# Substitutions in a nanobody against a bacterial HTH-like domain-containing protein

The target is an HTH-like domain-containing protein from bacteria, possibly just one domain of it: MTEKDLGKILKEMHDKAEEGFESTNILLFGIEFAQIILKQNYKSTNIVRASGLHPSYSIELRKGVKLSKFVRPI

The starting nanobody, numbered sequentially rather than by an antibody scheme: DVQLVESGGGLVQAGGSLRLSCAASGFTLSGYFMYWGRQAPGKGREWVSGILAGSGATAYAKSVKGRFTISRDNAKNTLYLQMNNLKPEDTALYYCARLDYGPNFRRYWGQGTQVTVSS

Structure prediction before any mutation:
Amino acid sequence: MTEKDLGKILKEMHDKAEEGFESTNILLFGIEFAQIILKQNYKSTNIVRASGLHPSYSIELRKGVKLSKFVRPI
Amino acid sequence: DVQLVESGGGLVQAGGSLRLSCAASGFTLSGYFMYWGRQAPGKGREWVSGILAGSGATAYAKSVKGRFTISRDNAKNTLYLQMNNLKPEDTALYYCARLDYGPNFRRYWGQGTQVTVSS
Repeated sequence: MTEKDLGKILKEMHDKAEEGFESTNILLFGIEFAQIILKQNYKSTNIVRASGLHPSYSIELRKGVKLSKFVRPI
Repeated sequence: DVQLVESGGGLVQAGGSLRLSCAASGFTLSGYFMYWGRQAPGKGREWVSGILAGSGATAYAKSVKGRFTISRDNAKNTLYLQMNNLKPEDTALYYCARLDYGPNFRRYWGQGTQVTVSS
């Protein structure tokens, strides 16, 4: 799984979000893929760049990665 | 109700092949991000391969790229993992998963199917 692969997944999750949940899905992506991102020392900015989404989403993605220590999907 | 039922696991010699199946019910499989994961004894879950809902683009873990192929059959509502050139380190419980996103952040998976690769 590369940063380019993660960017494609991030783009799909964002684009399939219900209106008003686009930023939320970025956070959830960060929670879901945190282990890969941390183990591979990937950068949220590179993943967001590969997705073609606004660069500011790297902030939400980074928050999601940090939150993965405390929460996970049910 | 959403159900995922994995099958096709077993004992195989190194260098061999297996095809795993994941029968989905309660939803249309092609509408979701679907993936295979695995868990070896004493290890955490490892992401193996995924297929995107929209484009159908595929992604693979480095350890399986070139050996494993994910696919889906929409008519049978079934996800597949073709595993070739199997190695002892591929020994694990294999499970398929559907990841939801949006307001209900949830992952669905089945009980898994055991793959054991002997040397």

Every structure and outcome here comes from computed predictions of the interface, and none from measurement.

## Round 1: A59L+P103L

The binder's A59, in CDR2, rests against target D5, while P103, in CDR3, touches target E18 and F21. Should A59L+P103L be avoided?

Not necessarily; predicted binding is about the same, and the starting design remains the incumbent, the best so far. L59 reaches target I9 as well as D5, while L103 keeps F21 but loses E18. The gain and loss may cancel, or neither may matter much.

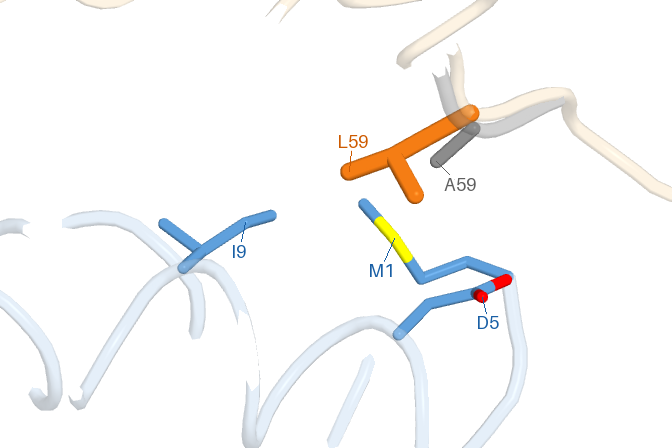
A59L near target M1, D5 and I9, with the old side chain gray, the new one orange and target residues blue. Only one of the repeated predictions is pictured each time, with dashes for its possible hydrogen bonds; the text counts only contacts that most of the models share.

## Round 2: G31D

G31, in the binder's CDR1, only grazes target K16. If we introduce G31D, should we expect the binder to improve?

No, expect no meaningful change, and the incumbent stays. D31 makes a backbone hydrogen bond to K16. An aspartate near a lysine might suggest a salt bridge, but none appears in the model, which may explain the lack of benefit.

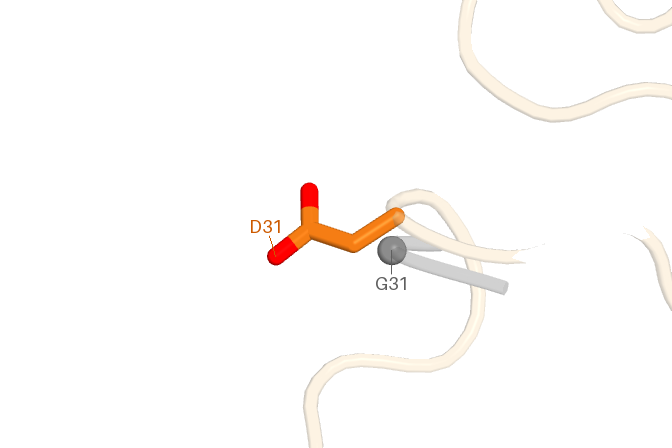
G31D, with no target residue near enough to be drawn.

## Round 3: P103R+F105L

In CDR3, P103 lies against target E18 and F21, and F105 against target L28. What does P103R+F105L do to affinity for the target?

It reduces predicted affinity, and the pair is dropped. The variant cannot be placed reliably, so its contacts are unknown. Losing proline's rigidity or phenylalanine's broad nonpolar face could be responsible, but this round cannot separate the two.

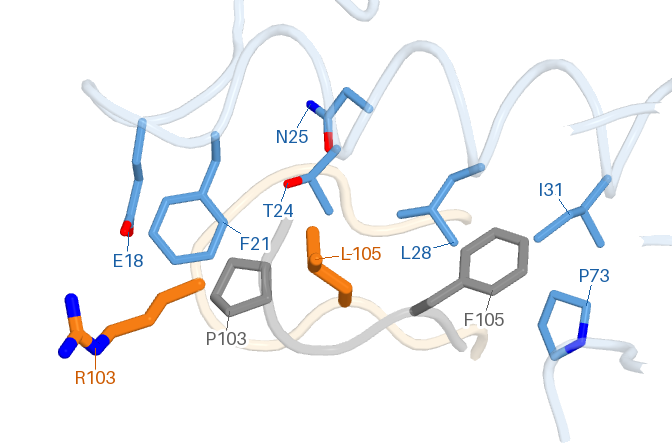
P103R+F105L among target E18, F21, N25, L28, I31 and P73.

## Round 4: Y101F

Y101, in CDR3, leans on target M13 and K16. Does Y101F make this nanobody a better binder?

Yes, a far better one by prediction, and it becomes the incumbent. F101 keeps M13, leaves K16 and settles against target N25, L28 and F29. Elsewhere, binder F33 gains contact with target M13, binder L99 with target P73, and binder F105 with target R72. Burying a hydroxyl without a partner is costly, so removing it probably lets the ring enter this largely hydrophobic patch.

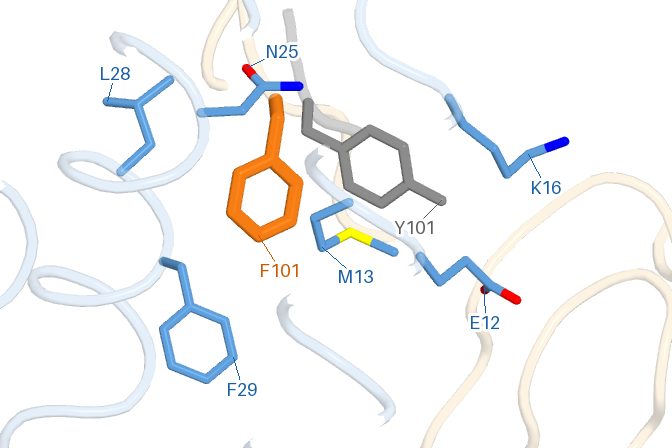
Y101F with target M13, K16, N25, L28 and F29.

## Round 5: R106M

R106, in CDR3, touches I74, the last residue of the target chain. Should R106M be avoided?

Yes, predicted binding drops sharply, and R106 stays. No dependable binding arrangement emerges. Methionine would seem a natural partner for isoleucine, so arginine probably supplies something beyond nonpolar contact, perhaps through its charge or polarity.

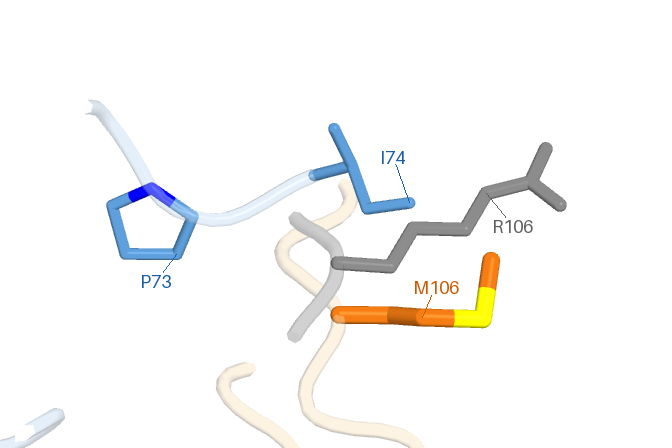
R106M beside target P73 and I74.

## Round 6: P103K

The binder's P103 sits against target E18 and F21. If we introduce P103K, should we expect an improvement?

No, expect a steep decline; proline is kept. The model finds no trustworthy placement, despite the prospect of pairing lysine with E18. Leucine is tolerated here alongside A59L, whereas both variants carrying a positive residue fare worse. That suggests a long, charged side chain suits the surface around F21 poorly.

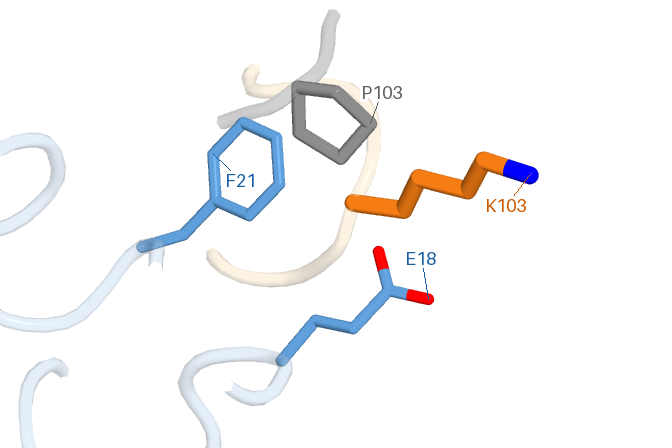
P103K beside target E18 and F21.

## Round 7: L52Y

L52, in CDR2, nestles among K8, I9 and E12 on a target helix. It is a basic question, but what does L52Y do to affinity?

It greatly reduces modelled affinity, so L52 remains. The variant's position on the target is uncertain. Leucine can cover I9 and the aliphatic stems of K8 and E12, and a larger, rigid ring plausibly fails to fit the same space.

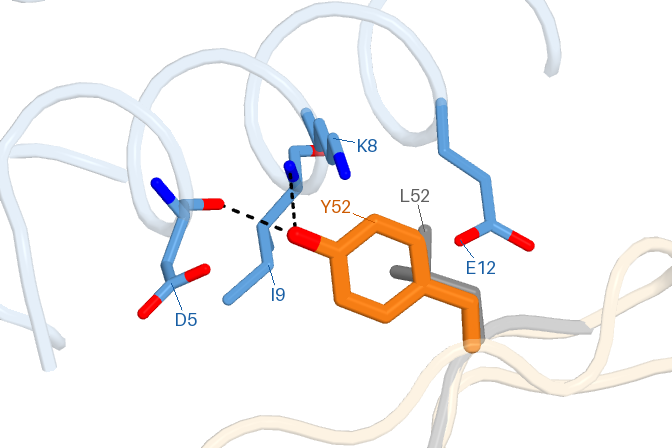
L52Y with target D5, K8, I9 and E12.

## Round 8: A53V

A53, in CDR2, makes a backbone hydrogen bond to target E12 and touches target K16. Does A53V make this a better binder?

No, it is predicted to make a much worse one, and alanine stays. There is no reliable complex to inspect. With the backbone so close to the helix, valine's extra methyl groups may crowd the target and disturb the bond to E12.

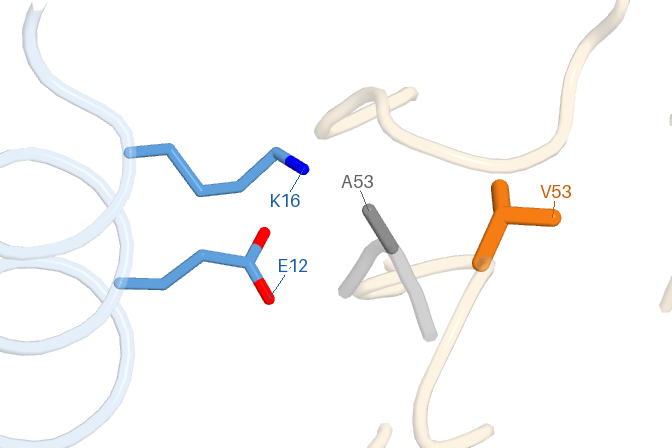
A53V, overlaid on the earlier design's pose, with target E12 and K16.

## Round 9: F101H

The binder's F101 is surrounded by target M13, N25, L28 and F29. Should F101H be avoided?

Yes, computed binding drops, and F101 is retained. H101 touches only target K16. Binder G102 loses its hydrogen bond to N25, and binder F33 and L99 lose target M13 and P73, respectively. New contacts from binder Y35 to target E32, L99 to M13 and F105 to F21 evidently do not compensate. Like tyrosine, histidine seems too polar for the patch that phenylalanine occupies.

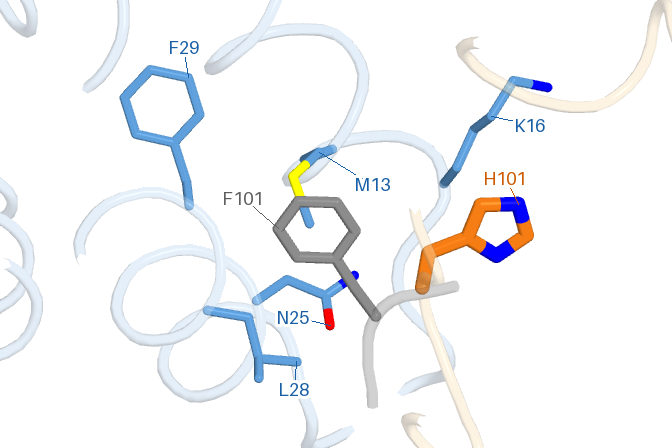
F101H with target M13, K16, N25, L28 and F29.

## Round 10: G102P

G102, in CDR3, forms a backbone hydrogen bond to target N25. If we introduce G102P, should we expect the binder to improve?

No, expect a large decline, which leaves the incumbent in place. The variant has no well-defined docking position. Proline lacks a backbone NH and forbids many conformations open to glycine, so it may break the bond or reshape the loop next to F101.

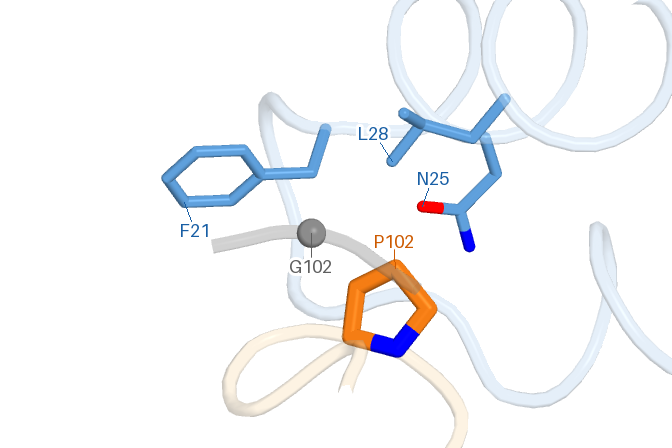
G102P near target F21, N25 and L28.

## Round 11: F33N

The binder's F33, in CDR1, contacts I9, M13 and the target's own F33. What does F33N do to affinity for the target?

It lowers predicted affinity severely, and the phenylalanine stays. Where this variant would sit is unclear. All three target partners are hydrophobic, and a small, polar asparagine probably cannot cover them as the ring does.

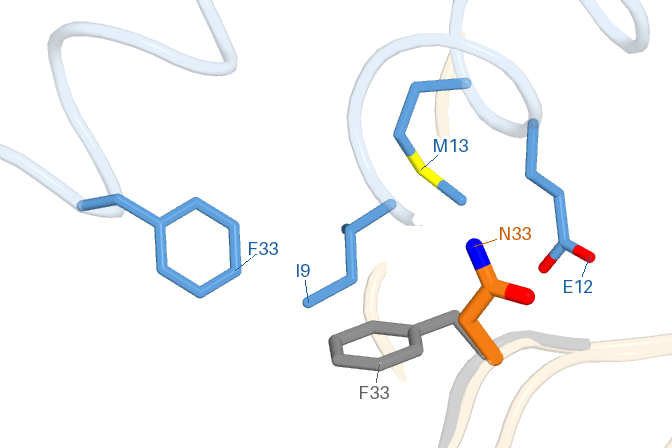
Binder F33N, overlaid on the earlier design's pose, with target I9, E12, M13 and F33.

## Round 12: F101M

In CDR3, F101 fills the space among target M13, N25, L28 and F29. Does F101M make this a better binder?

No, it is essentially no different in the prediction, so the incumbent keeps F101. M101 reaches the same residues. Binder F105 picks up target E32, while binder W47 loses target F33 and binder L99 loses target P73. Set beside tyrosine and histidine, this suggests that the position needs nonpolar bulk more than an aromatic ring.

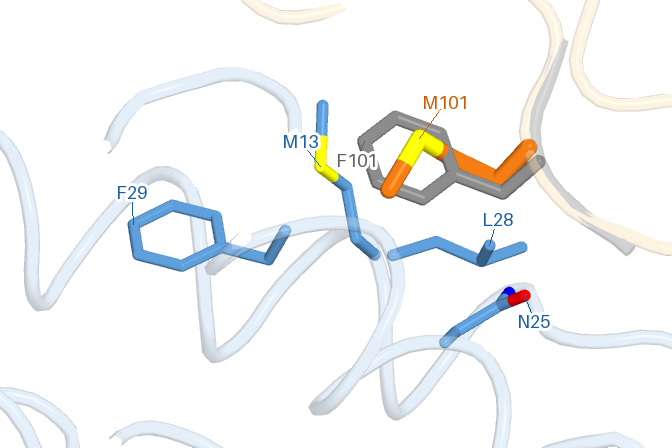
F101M among target M13, N25, L28 and F29.

## Round 13: L52I

The binder's L52 lies across target K8, I9 and E12. Should L52I be avoided?

Yes, modelled binding falls a long way, and leucine is kept. No contacts can be assigned with confidence. Isoleucine matches leucine in size but branches closer to the backbone. Together with L52Y, this implies that the site is selective for shape.

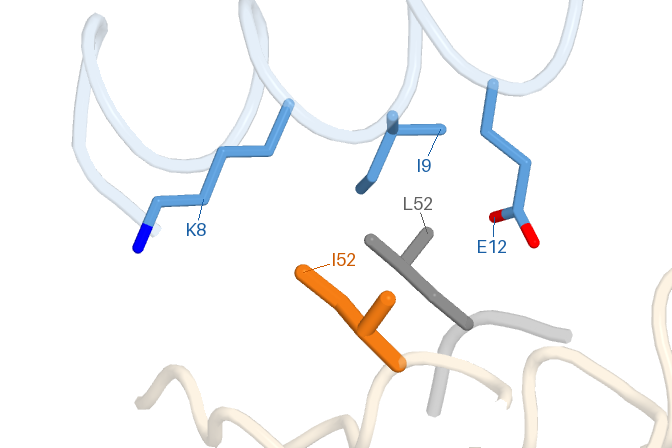
L52I against target K8, I9 and E12.

## Round 14: G31D+G54S

In the incumbent, G31 of CDR1 just brushes target K16, and G54 of CDR2 has no consistent target partner. If we introduce G31D+G54S, should we expect an improvement?

Yes, improvement is expected, and both substitutions join Y101F in the incumbent. D31 makes a backbone hydrogen bond to K16, and S54 makes one to target E12, as G54 does in the starting design. Replacing flexible glycines may steady the loops. The neutral result for G31D alone points toward G54S or the combination, but that test lacks Y101F, so the credit remains unsettled.

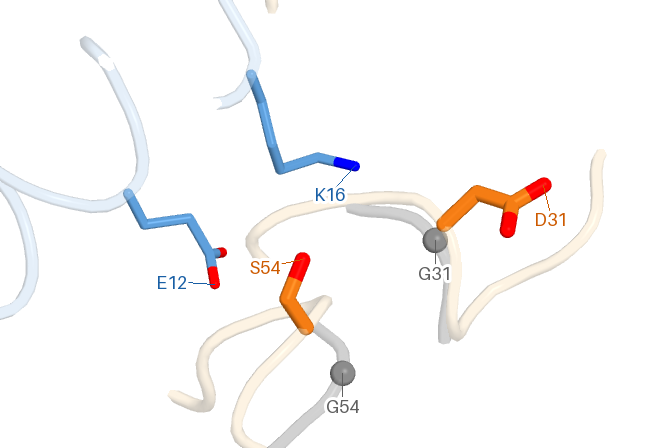
G31D+G54S with target E12 and K16.

## Round 15: L99Y

L99, in CDR3, rests on target E32 and P73. To ask it simply, what does L99Y do to affinity?

It cuts predicted affinity sharply and is discarded. The model settles on no convincing complex. Tyrosine could in principle donate a hydrogen bond to E32, but its ring is probably too large for this spot.

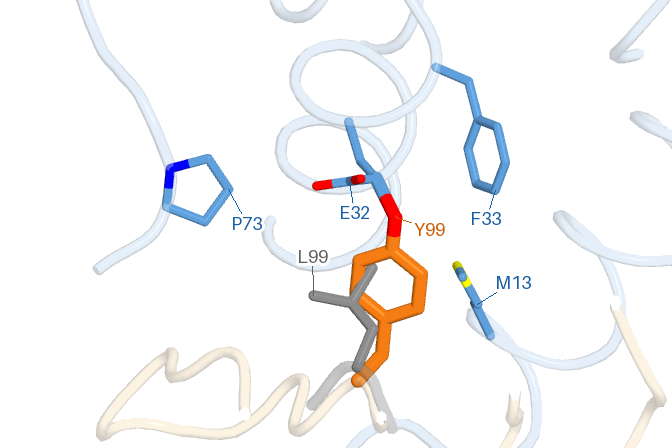
L99Y with target M13, E32, F33 and P73.

## Round 16: L99T

The binder's L99 presents a nonpolar side chain to target E32 and P73. Does L99T make this a better binder?

Yes, it is predicted to be far better, and T99 enters the incumbent. Threonine gives up P73 but stays against E32 and hydrogen-bonds to it. Binder Y35 regains its hydrogen bond to E32 and F101 now touches E32 too, while binder A53 loses contact with target K16. A compact hydroxyl-bearing residue probably satisfies the carboxylate as leucine cannot, without tyrosine's bulk.

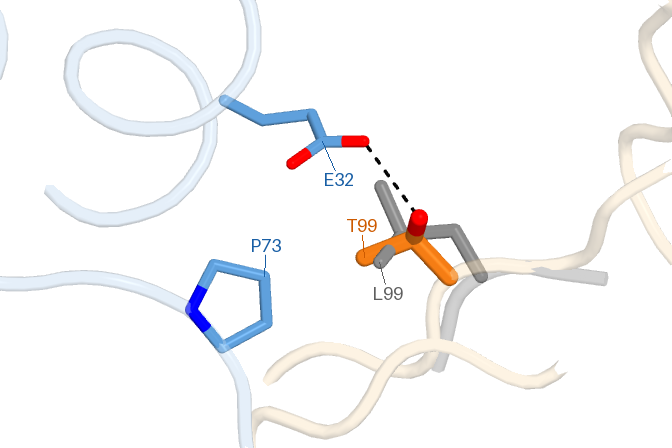
L99T beside target E32 and P73.

## Round 17: R106Y

The binder's R106 lies alongside target I74. Should R106Y be avoided?

Yes, expected binding drops, and arginine stays. Y106 still touches I74, so the contacts do not explain the decline. Since methionine also fares worse, the positive charge may matter.

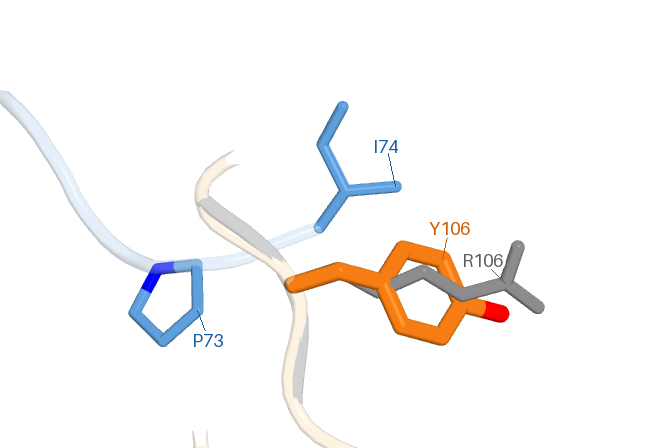
R106Y beside target P73 and I74.

## Round 18: S30D+A53P

S30, in CDR1, makes no lasting contact with the target, while A53, in CDR2, has a backbone hydrogen bond to target E12. If we introduce S30D+A53P, should we expect the binder to improve?

No, expect a large decline; neither substitution is kept. D30 likewise finds no steady partner. P53 touches target K16 but loses the bond to E12. Binder S55 forms new hydrogen bonds to E12, and binder F101 loses target N25. Proline's missing NH is a plausible cause, although a contribution from S30D cannot be excluded.

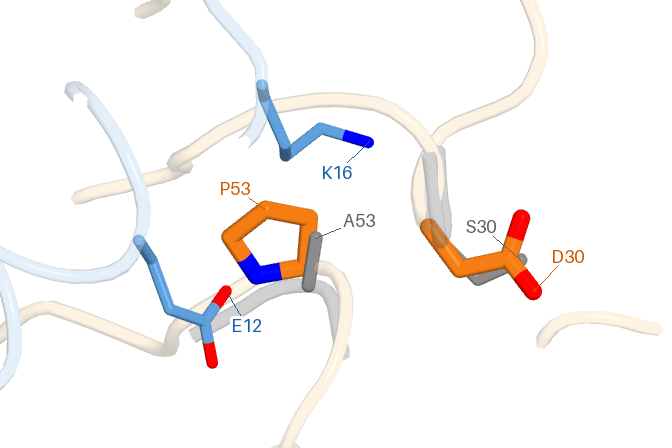
S30D+A53P with target E12 and K16.

## The final design and what the target wants

The best design is the incumbent from round 16, G31D+G54S+L99T+Y101F, which has a confidently modelled interface and is predicted to bind far better than the start.

Its sequence: DVQLVESGGGLVQAGGSLRLSCAASGFTLSDYFMYWGRQAPGKGREWVSGILASSGATAYAKSVKGRFTISRDNAKNTLYLQMNNLKPEDTALYYCARTDFGPNFRRYWGQGTQVTVSS

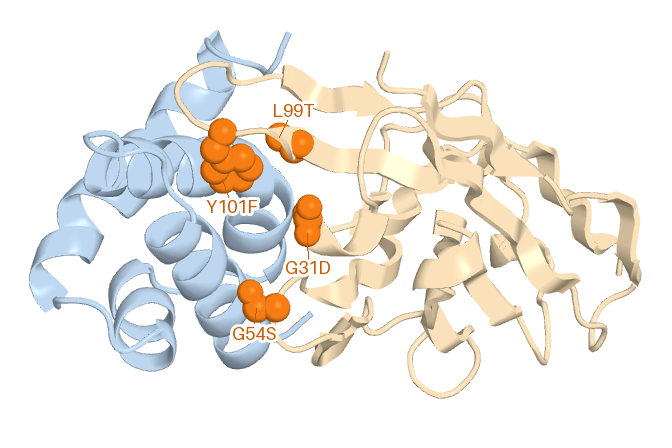
The whole final complex, with the target pale blue, the binder pale orange and the side chains of G31D+G54S+L99T+Y101F as orange spheres.

The predictions favor a hydrophobic center. Binder position 101 does best with phenylalanine or methionine against target M13, L28 and F29, and binder F33 covers the neighboring I9, M13 and target F33. The more polar residues tried at either position fare worse.

Target E32 appears to prefer polar partners: a compact threonine at binder position 99, a hydrogen bond from Y35 and a salt bridge from R107, though the last two are never varied. Along the target helix bearing E12 and K16, the predictions favor binder L52 for its shape and a small A53, with D31 and S54 together adding backbone hydrogen bonds. In CDR3, they favor keeping G102 against target N25, an uncharged residue at 103 against target F21, and R106 beside target I74, where binder F105 and R107 also pair with the target's backbone.

They argue against tyrosine at binder positions 52 and 99, branching near the backbone at 52 and 53, positive charge at 103, and methionine or tyrosine at 106. Proline is disfavored at 102 and probably at 53, both places where the modelled interface uses a backbone hydrogen bond.